The target is a BON domain-containing protein from Actinomycetota, possibly just one domain of it.

Here is its sequence: MSDMANTAIDDRASAERVREHADELRAAAHEIGVTDVRLLDNGVVVVHSDDPGYRHVIALVGRARDIVGSYVHVITDDVPAAVGAPPL

Our starting binder is a nanobody, numbered sequentially along the chain: QVQLVESGGGLVQSGDSLRLSCTASGRTSRPLYTGWYRQAPGKRRELVADIDIFGYTSYADSVKGRFTISRDNTKDTVYLQMNSLKPEDTAVYYCNANYIGSPDDYWGKGTQVTVSS

Computed backbone of the complex, before any changes:
Amino acid sequence: MSDMANTAIDDRASAERVREHADELRAAAHEIGVTDVRLLDNGVVVVHSDDPGYRHVIALVGRARDIVGSYVHVITDDVPAAVGAPPL
Amino acid sequence: QVQLVESGGGLVQSGDSLRLSCTASGRTSRPLYTGWYRQAPGKRRELVADIDIFGYTSYADSVKGRFTISRDNTKDTVYLQMNSLKPEDTAVYYCNANYIGSPDDYWGKGTQVTVSS
Repeated sequence: MSDMANTAIDDRASAERVREHADELRAAAHEIGVTDVRLLDNGVVVVHSDDPGYRHVIALVGRARDIVGSYVHVITDDVPAAVGAPPL
Repeated sequence: QVQLVESGGGLVQSGDSLRLSCTASGRTSRPLYTGWYRQAPGKRRELVADIDIFGYTSYADSVKGRFTISRDNTKDTVYLQMNSLKPEDTAVYYCNANYIGSPDDYWGKGTQVTVSS
């Protein structure tokens, strides 16, 4: 059964699936204007964004769904969960 | 800080319809993602349908054409319309959501759907 959650119940796209698309995701992030793209073990993407309204994060969520084929959750680097996330 | 409450489950016969609702409280922003999952006893939880902040939807192959996910922006509620129900749809249905600024998943406690032949 292929589904969007290849991992535990708290994930949508697995980190493995996200890494398979790393080049495309980094390119999309650059086009949108978010930087410092990183990836948590649970498949959540971390970015740095100067946009206080989260418009760039929302745009990347849309692009990432198109690229990966399933929902990819994206957060900004200003939360504790983002600390230590390695580069994508 | 967010509570998700599912409703609309019940016991129905094969061929019947049900509409499930997932209502969020405790947060003022719209979720980036809401998904309906189901789990039958002894089986893994599986994605049934989801909807993102843009309104794009996806469906498991087993429910395509029978189930429809939708959102009411004014009620903080996401619906799953389930038509042509089959005994194989018997499961506990859970809603799941992700929000801006949070790495956490939020899950409801689930609602039982039982479809008899």

Every structure and binding effect we discuss comes from computation, and none has been measured.

## Variant 1: I100W

As for I100W, the binder ends up with far worse predicted binding. In the binder's CDR3 loop, I100 rests against target Y54 and I58. With tryptophan there, the model cannot place the binder reliably, so we have no new contacts to trust. The double ring may simply be too big for this spot. The starting design remains the parent sequence, the one we build on.

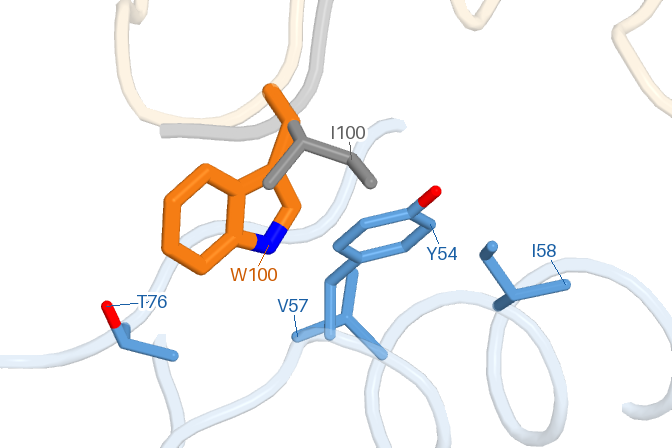
I100W beside target Y54, V57, I58 and T76, with the old side chain in gray, the new one in orange and target residues in blue. These views use one predicted model apiece and draw its polar contacts as dashes; the discussion ignores those that don't recur across predictions.

## Variant 2: T57Y

The expected effect of T57Y on affinity is essentially none. This CDR2 threonine only grazes target R65, and although the pose shifts, tyrosine does the same. The larger side chain apparently finds nothing more to hold, so we keep threonine.

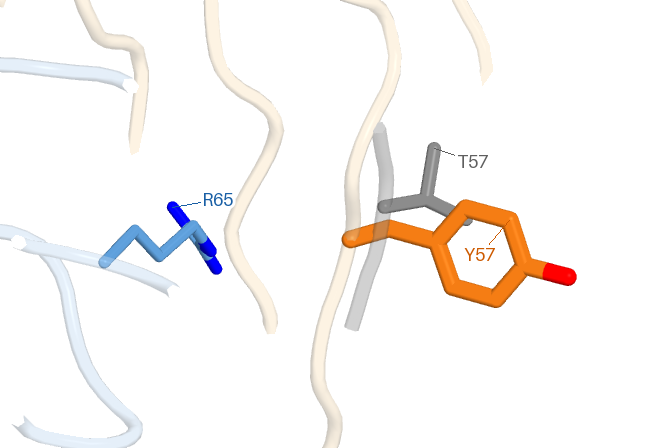
T57Y, shown with target R65.

## Variant 3: L32F

Here's the takeaway for L32F: predicted binding deteriorates. L32, in CDR1, lightly brushes target I58, V61, Y71, H73 and V74. You might see that as a gap to fill, but phenylalanine leaves us without a dependable pose. Perhaps a rigid ring cannot fit where leucine does. Leucine stays.

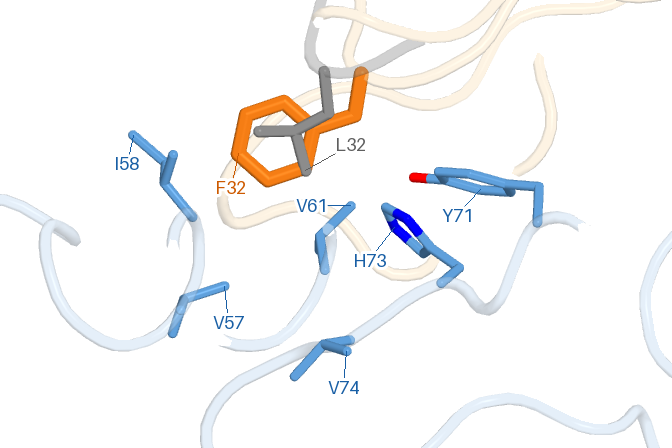
L32F among target V57, I58, V61, Y71, H73 and V74.

## Variant 4: F54L

The model says F54L leaves the interface about as strong as before. The binder's F54, in CDR2, lies against target I58 and G62, while leucine keeps only I58. As the pose shifts, binder Y37 meets target D11 and binder P103 gains a backbone hydrogen bond to target R12, but binder Y33 loses touch with R12. These trades may cancel out, and the parent sequence stands.

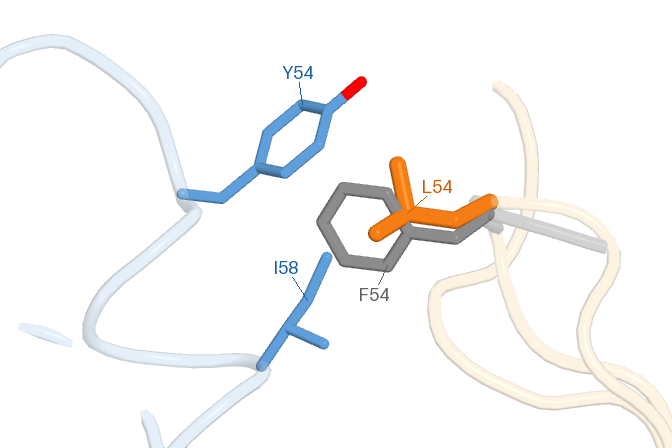
F54L near target Y54 and I58, with the old binder laid onto the new pose.

## Variant 5: F54Y

What happens to predicted binding with F54Y is that it stays about where it was. Tyrosine preserves the contacts with target I58 and G62 and adds a hydrogen bond to the I58 backbone. Why no gain? A hydroxyl must give up water to make such a bond, so the exchange may be roughly even. We leave this change behind.

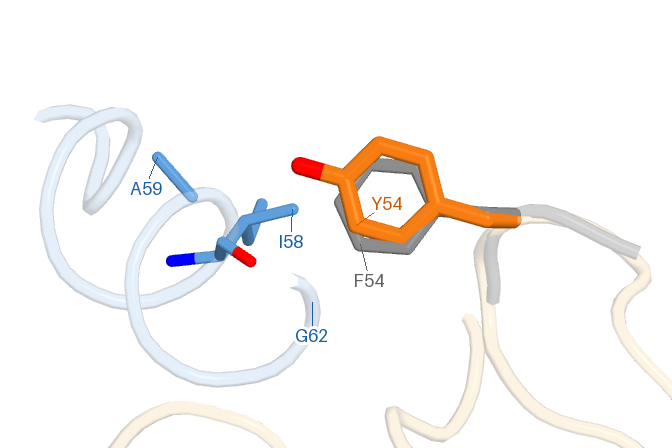
F54Y alongside target I58, A59 and G62.

## Variant 6: Y99F+I100F

As for Y99F+I100F, the binder ends up binding better in the model. In CDR3, Y99 hardly reaches target H73, whereas F99 makes a backbone hydrogen bond to it. Next door, I100 touches target Y54 and I58, whereas F100 covers G53, Y54 and V57. The pose moves too, bringing binder L32 and I53 onto target Y54, and binder P103 onto target V44.

A single ring at position 100 may suit this largely hydrophobic patch better than tryptophan does, but the changes arrive together, so we can't credit either alone. Both enter the parent sequence.

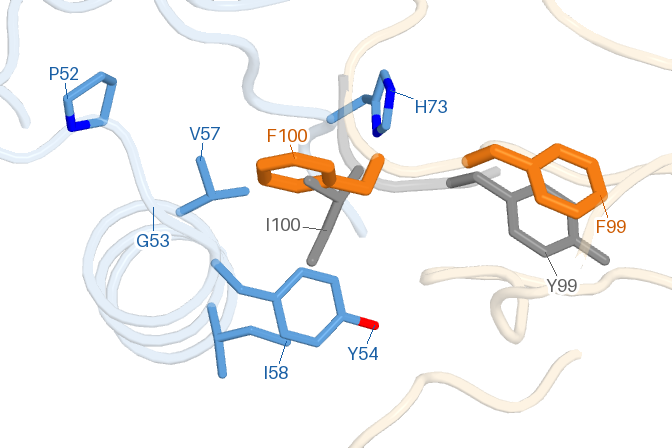
Y99F+I100F with target P52, G53, Y54, V57, I58 and H73.

## Variant 7: G101M

The computed effect of G101M on affinity is severely detrimental. G101, in CDR3, makes only glancing contact with target I75 and V79, and the methionine variant has no trustworthy pose. Possibly the loop gives up glycine's flexibility and gets too little in return. The parent sequence is unchanged.

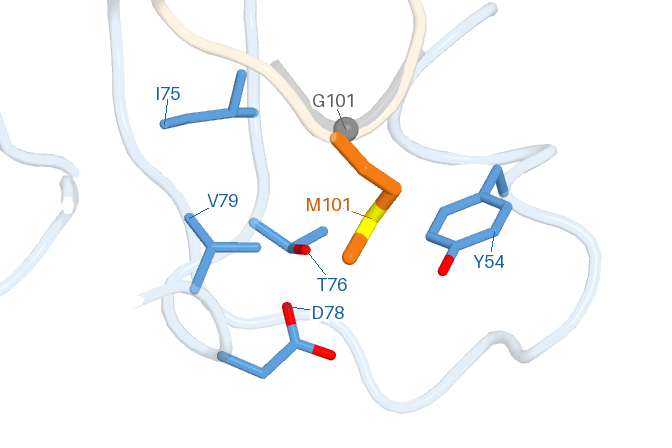
G101M near target Y54, I75, T76, D78 and V79.

## Variant 8: N98D

The takeaway for N98D is that modelled binding deteriorates sharply. N98, in CDR3, hydrogen-bonds to target R12 and sits against Y71 and H73. An acid beside an arginine sounds attractive, yet no reliable pose emerges. One reading is that partly burying a charge against those rings costs too much. We keep asparagine.

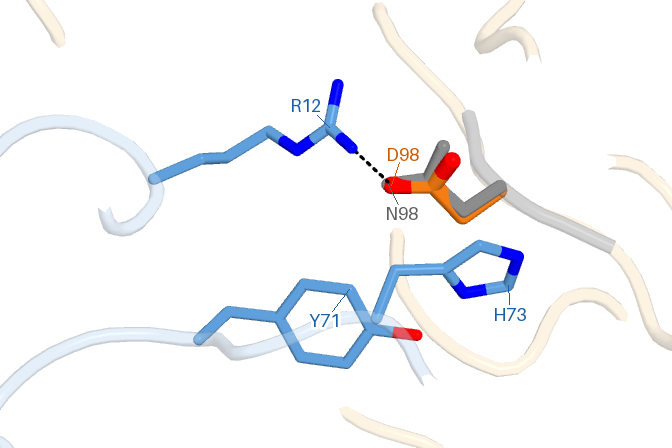
N98D with target R12, Y71 and H73.

## Variant 9: S102F

The model says S102F weakens the interface. Serine and phenylalanine both make a backbone hydrogen bond from this CDR3 position to target H73, so the ring adds no contact of its own. Elsewhere, binder R44 picks up target A8, while binder P103 loses target V44. The extra bulk may be disturbing the neighboring proline, and we don't carry it forward.

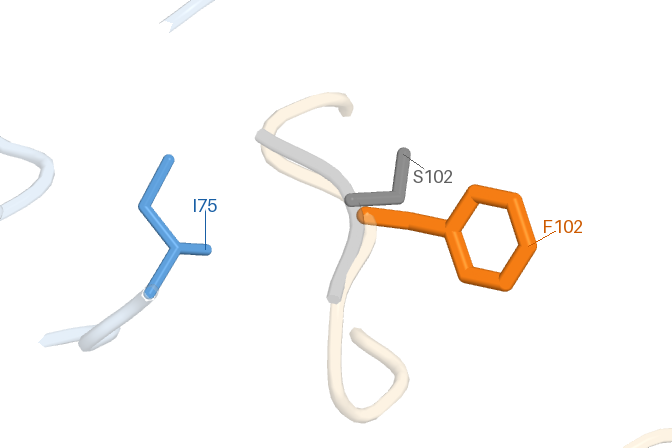
S102F next to target I75.

## Variant 10: G101R

What happens to predicted binding with G101R is that it goes up. Where glycine scarcely meets the target, arginine lies along target Y54 and V79 and forms a salt bridge with D78. Nearby contacts rearrange: binder L32 trades target Y54 for H73, binder F100 trades target G53 for I58, binder P103 gains target I75, and binder I53 leaves target Y54.

Remember that methionine, also long and flexible, fares badly here. That suggests the charged tip is what makes a side chain worthwhile. R101 joins the parent sequence.

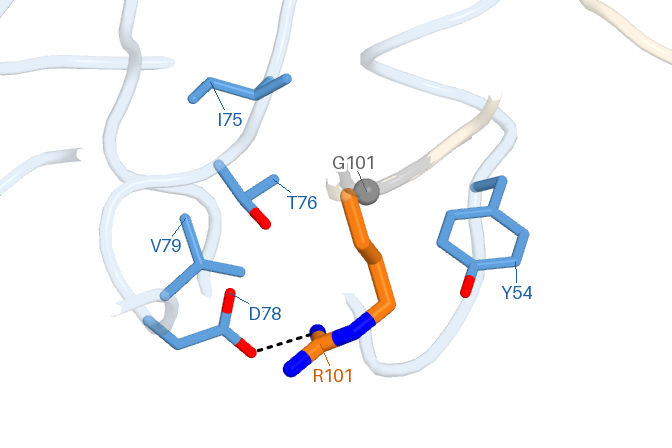
G101R among target Y54, I75, T76, D78 and V79.

## Variant 11: N98H

As for N98H, we end up with worse predicted binding. Histidine touches target R12, Y71 and H73 but lacks asparagine's hydrogen bond to R12, and binder F100 comes off target V57. Together with the aspartate result, this suggests that a small, neutral amide fits best. N98 stays.

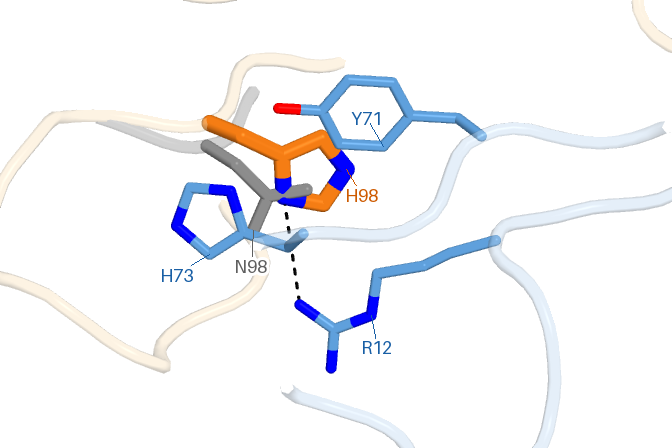
N98H beside target R12, Y71 and H73.

## Variant 12: F54V

The expected effect of F54V on affinity is beneficial. In the current parent sequence, F54 contacts target I58, V61 and G62. Valine touches only G62, and binder P103 also loses a backbone hydrogen bond to target N42. These losses don't explain the gain, although leucine has already hinted that the ring is dispensable. We carry V54 forward.

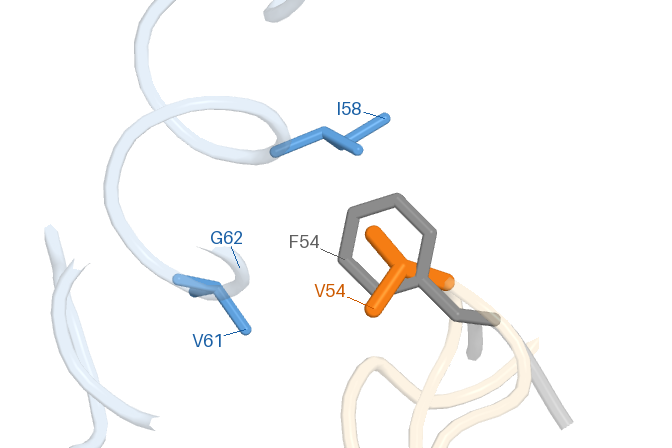
F54V with target I58, V61 and G62.

## Variant 13: Y33R

Here's the takeaway for Y33R: computed binding improves. Both side chains at this CDR1 position lean on target Y71, but arginine also puts a positive charge near target R12, which would normally be unfavorable. Binder P103 regains its backbone hydrogen bond to target N42, while binder V54 slips off target G62. The restored bond may help, but the contacts offer no clear explanation. R33 goes into the parent sequence.

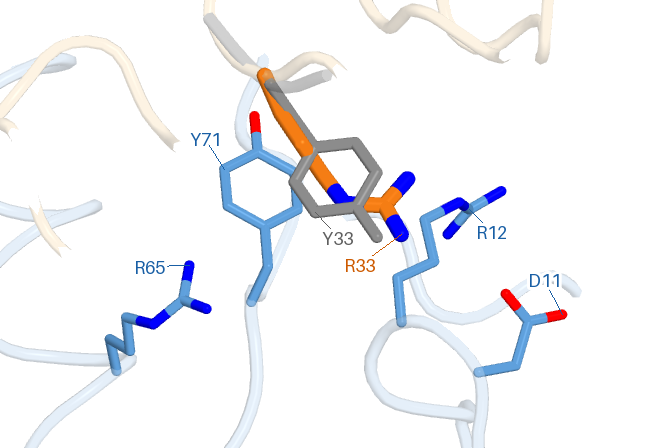
Y33R near target D11, R12, R65 and Y71.

## Variant 14: D50Y

The model says D50Y greatly weakens the interface. D50, in CDR2, forms a salt bridge with target R65, whereas tyrosine merely skims R65 and Y71. Binder L32 also loses target V57 and H73, and binder D52 loses target Y71. The compact charge pair probably anchors the surrounding packing, so we keep aspartate.

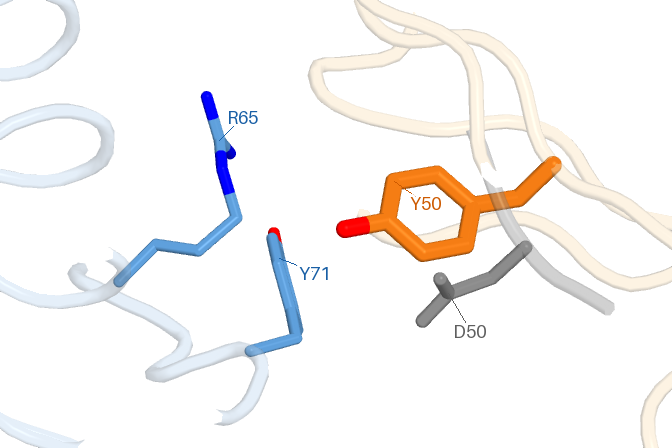
D50Y alongside target R65 and Y71.

## Variant 15: R33K+S102T

What happens to predicted binding with R33K+S102T is that it goes down. Lysine keeps the contact with target Y71 and avoids the close approach to R12's charge, while threonine keeps the backbone hydrogen bond to target H73. Binder N98 and P103 even gain hydrogen bonds to target R12.

However, binder L32 loses target V57 and H73, and binder L47 loses target D11. That lost packing may outweigh the new bonds, though we can't say which change is responsible. Neither is kept.

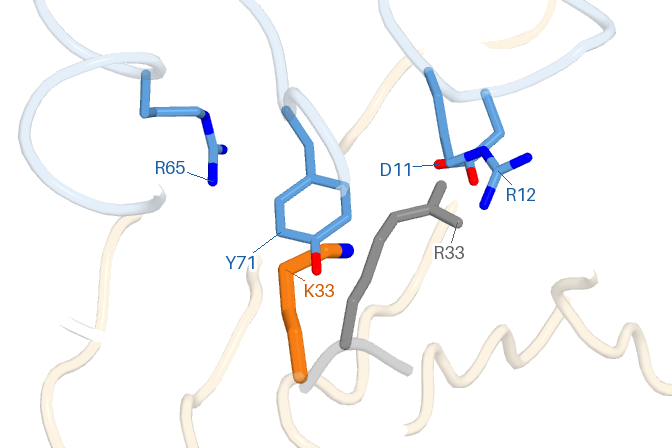
R33K with target D11, R12, R65 and Y71.

## Variant 16: D105E

As for D105E, the binder is expected to end up binding worse. In CDR3, glutamate preserves aspartate's salt bridge with target R12 and adds some packing against it. Meanwhile, binder P103 switches its backbone hydrogen bond from target N42 to R12. The longer acid may nudge the loop into a less favorable position. Aspartate stays.

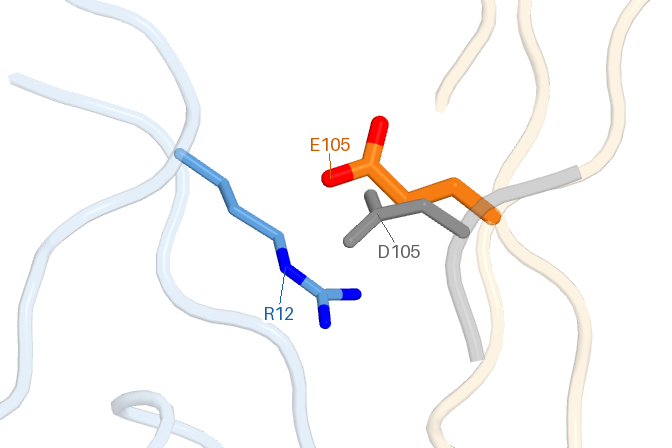
D105E beside target R12.

## Variant 17: R101M

The predicted effect of R101M on affinity is strongly detrimental. Methionine still lies against target Y54 and V79 and touches D78, but arginine's salt bridge to D78 and its hydrogen bond to Y54 are gone. Binder L32 also loses target V57, and binder P103 loses its bond to target N42. Again, a greasy chain seems no substitute for the charged tip, and we retain arginine.

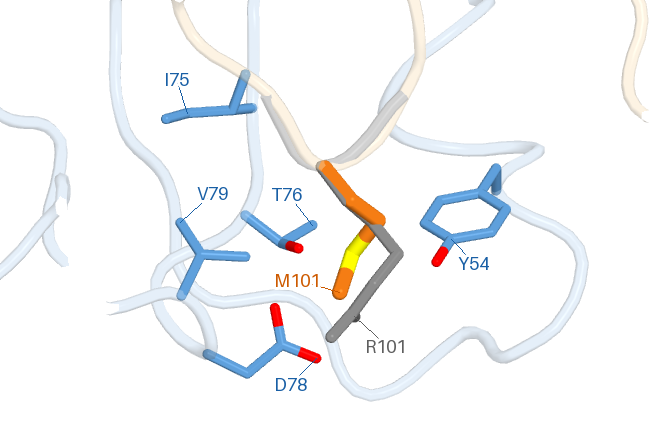
R101M among target Y54, I75, T76, D78 and V79.

## What this target wants

The best design carries Y33R+F54V+Y99F+I100F+G101R and is predicted to bind far better than the start, with a confidently modelled interface.

Here is its sequence: QVQLVESGGGLVQSGDSLRLSCTASGRTSRPLRTGWYRQAPGKRRELVADIDIVGYTSYADSVKGRFTISRDNTKDTVYLQMNSLKPEDTAVYYCNANFFRSPDDYWGKGTQVTVSS

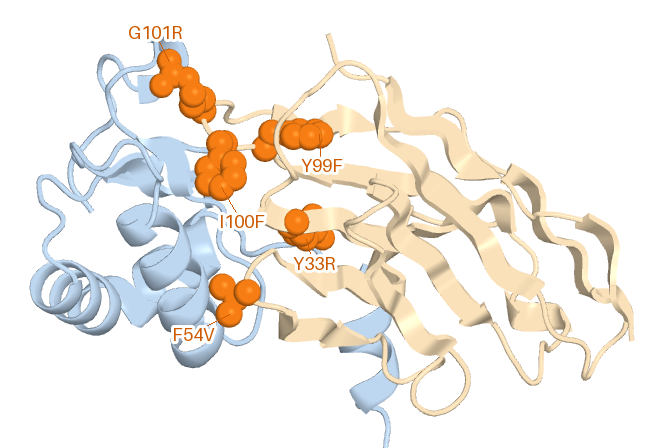
The whole final complex, with the target in pale blue, the binder in pale orange and side chains that differ from the start as orange spheres.

So what do the predictions favor? First, they favor well-placed charge pairs: binder R101 against target D78, binder D50 and D52 against target R65, and the short acid D105 against target R12.

Second, they favor packing by side chains of the appropriate size. Binder F100, introduced together with F99, covers target Y54, V57 and I58. Binder L32 fits against target V57 and H73, and the neutral N98 against target Y71 and H73. Backbone hydrogen bonds run from binder F99 and S102 to target H73, and from binder P103 to target N42. Valine at binder position 54 and arginine at 33 are also preferred, for reasons the contacts leave open.

Finally, the predictions argue against extra bulk in the form of tryptophan at binder position 100 or phenylalanine at 32 or 102. They also disfavor tyrosine at 50, methionine at 101, aspartate or histidine at 98, and glutamate at 105. In these models, the target rewards a binder that meets its charges while preserving the packing around them.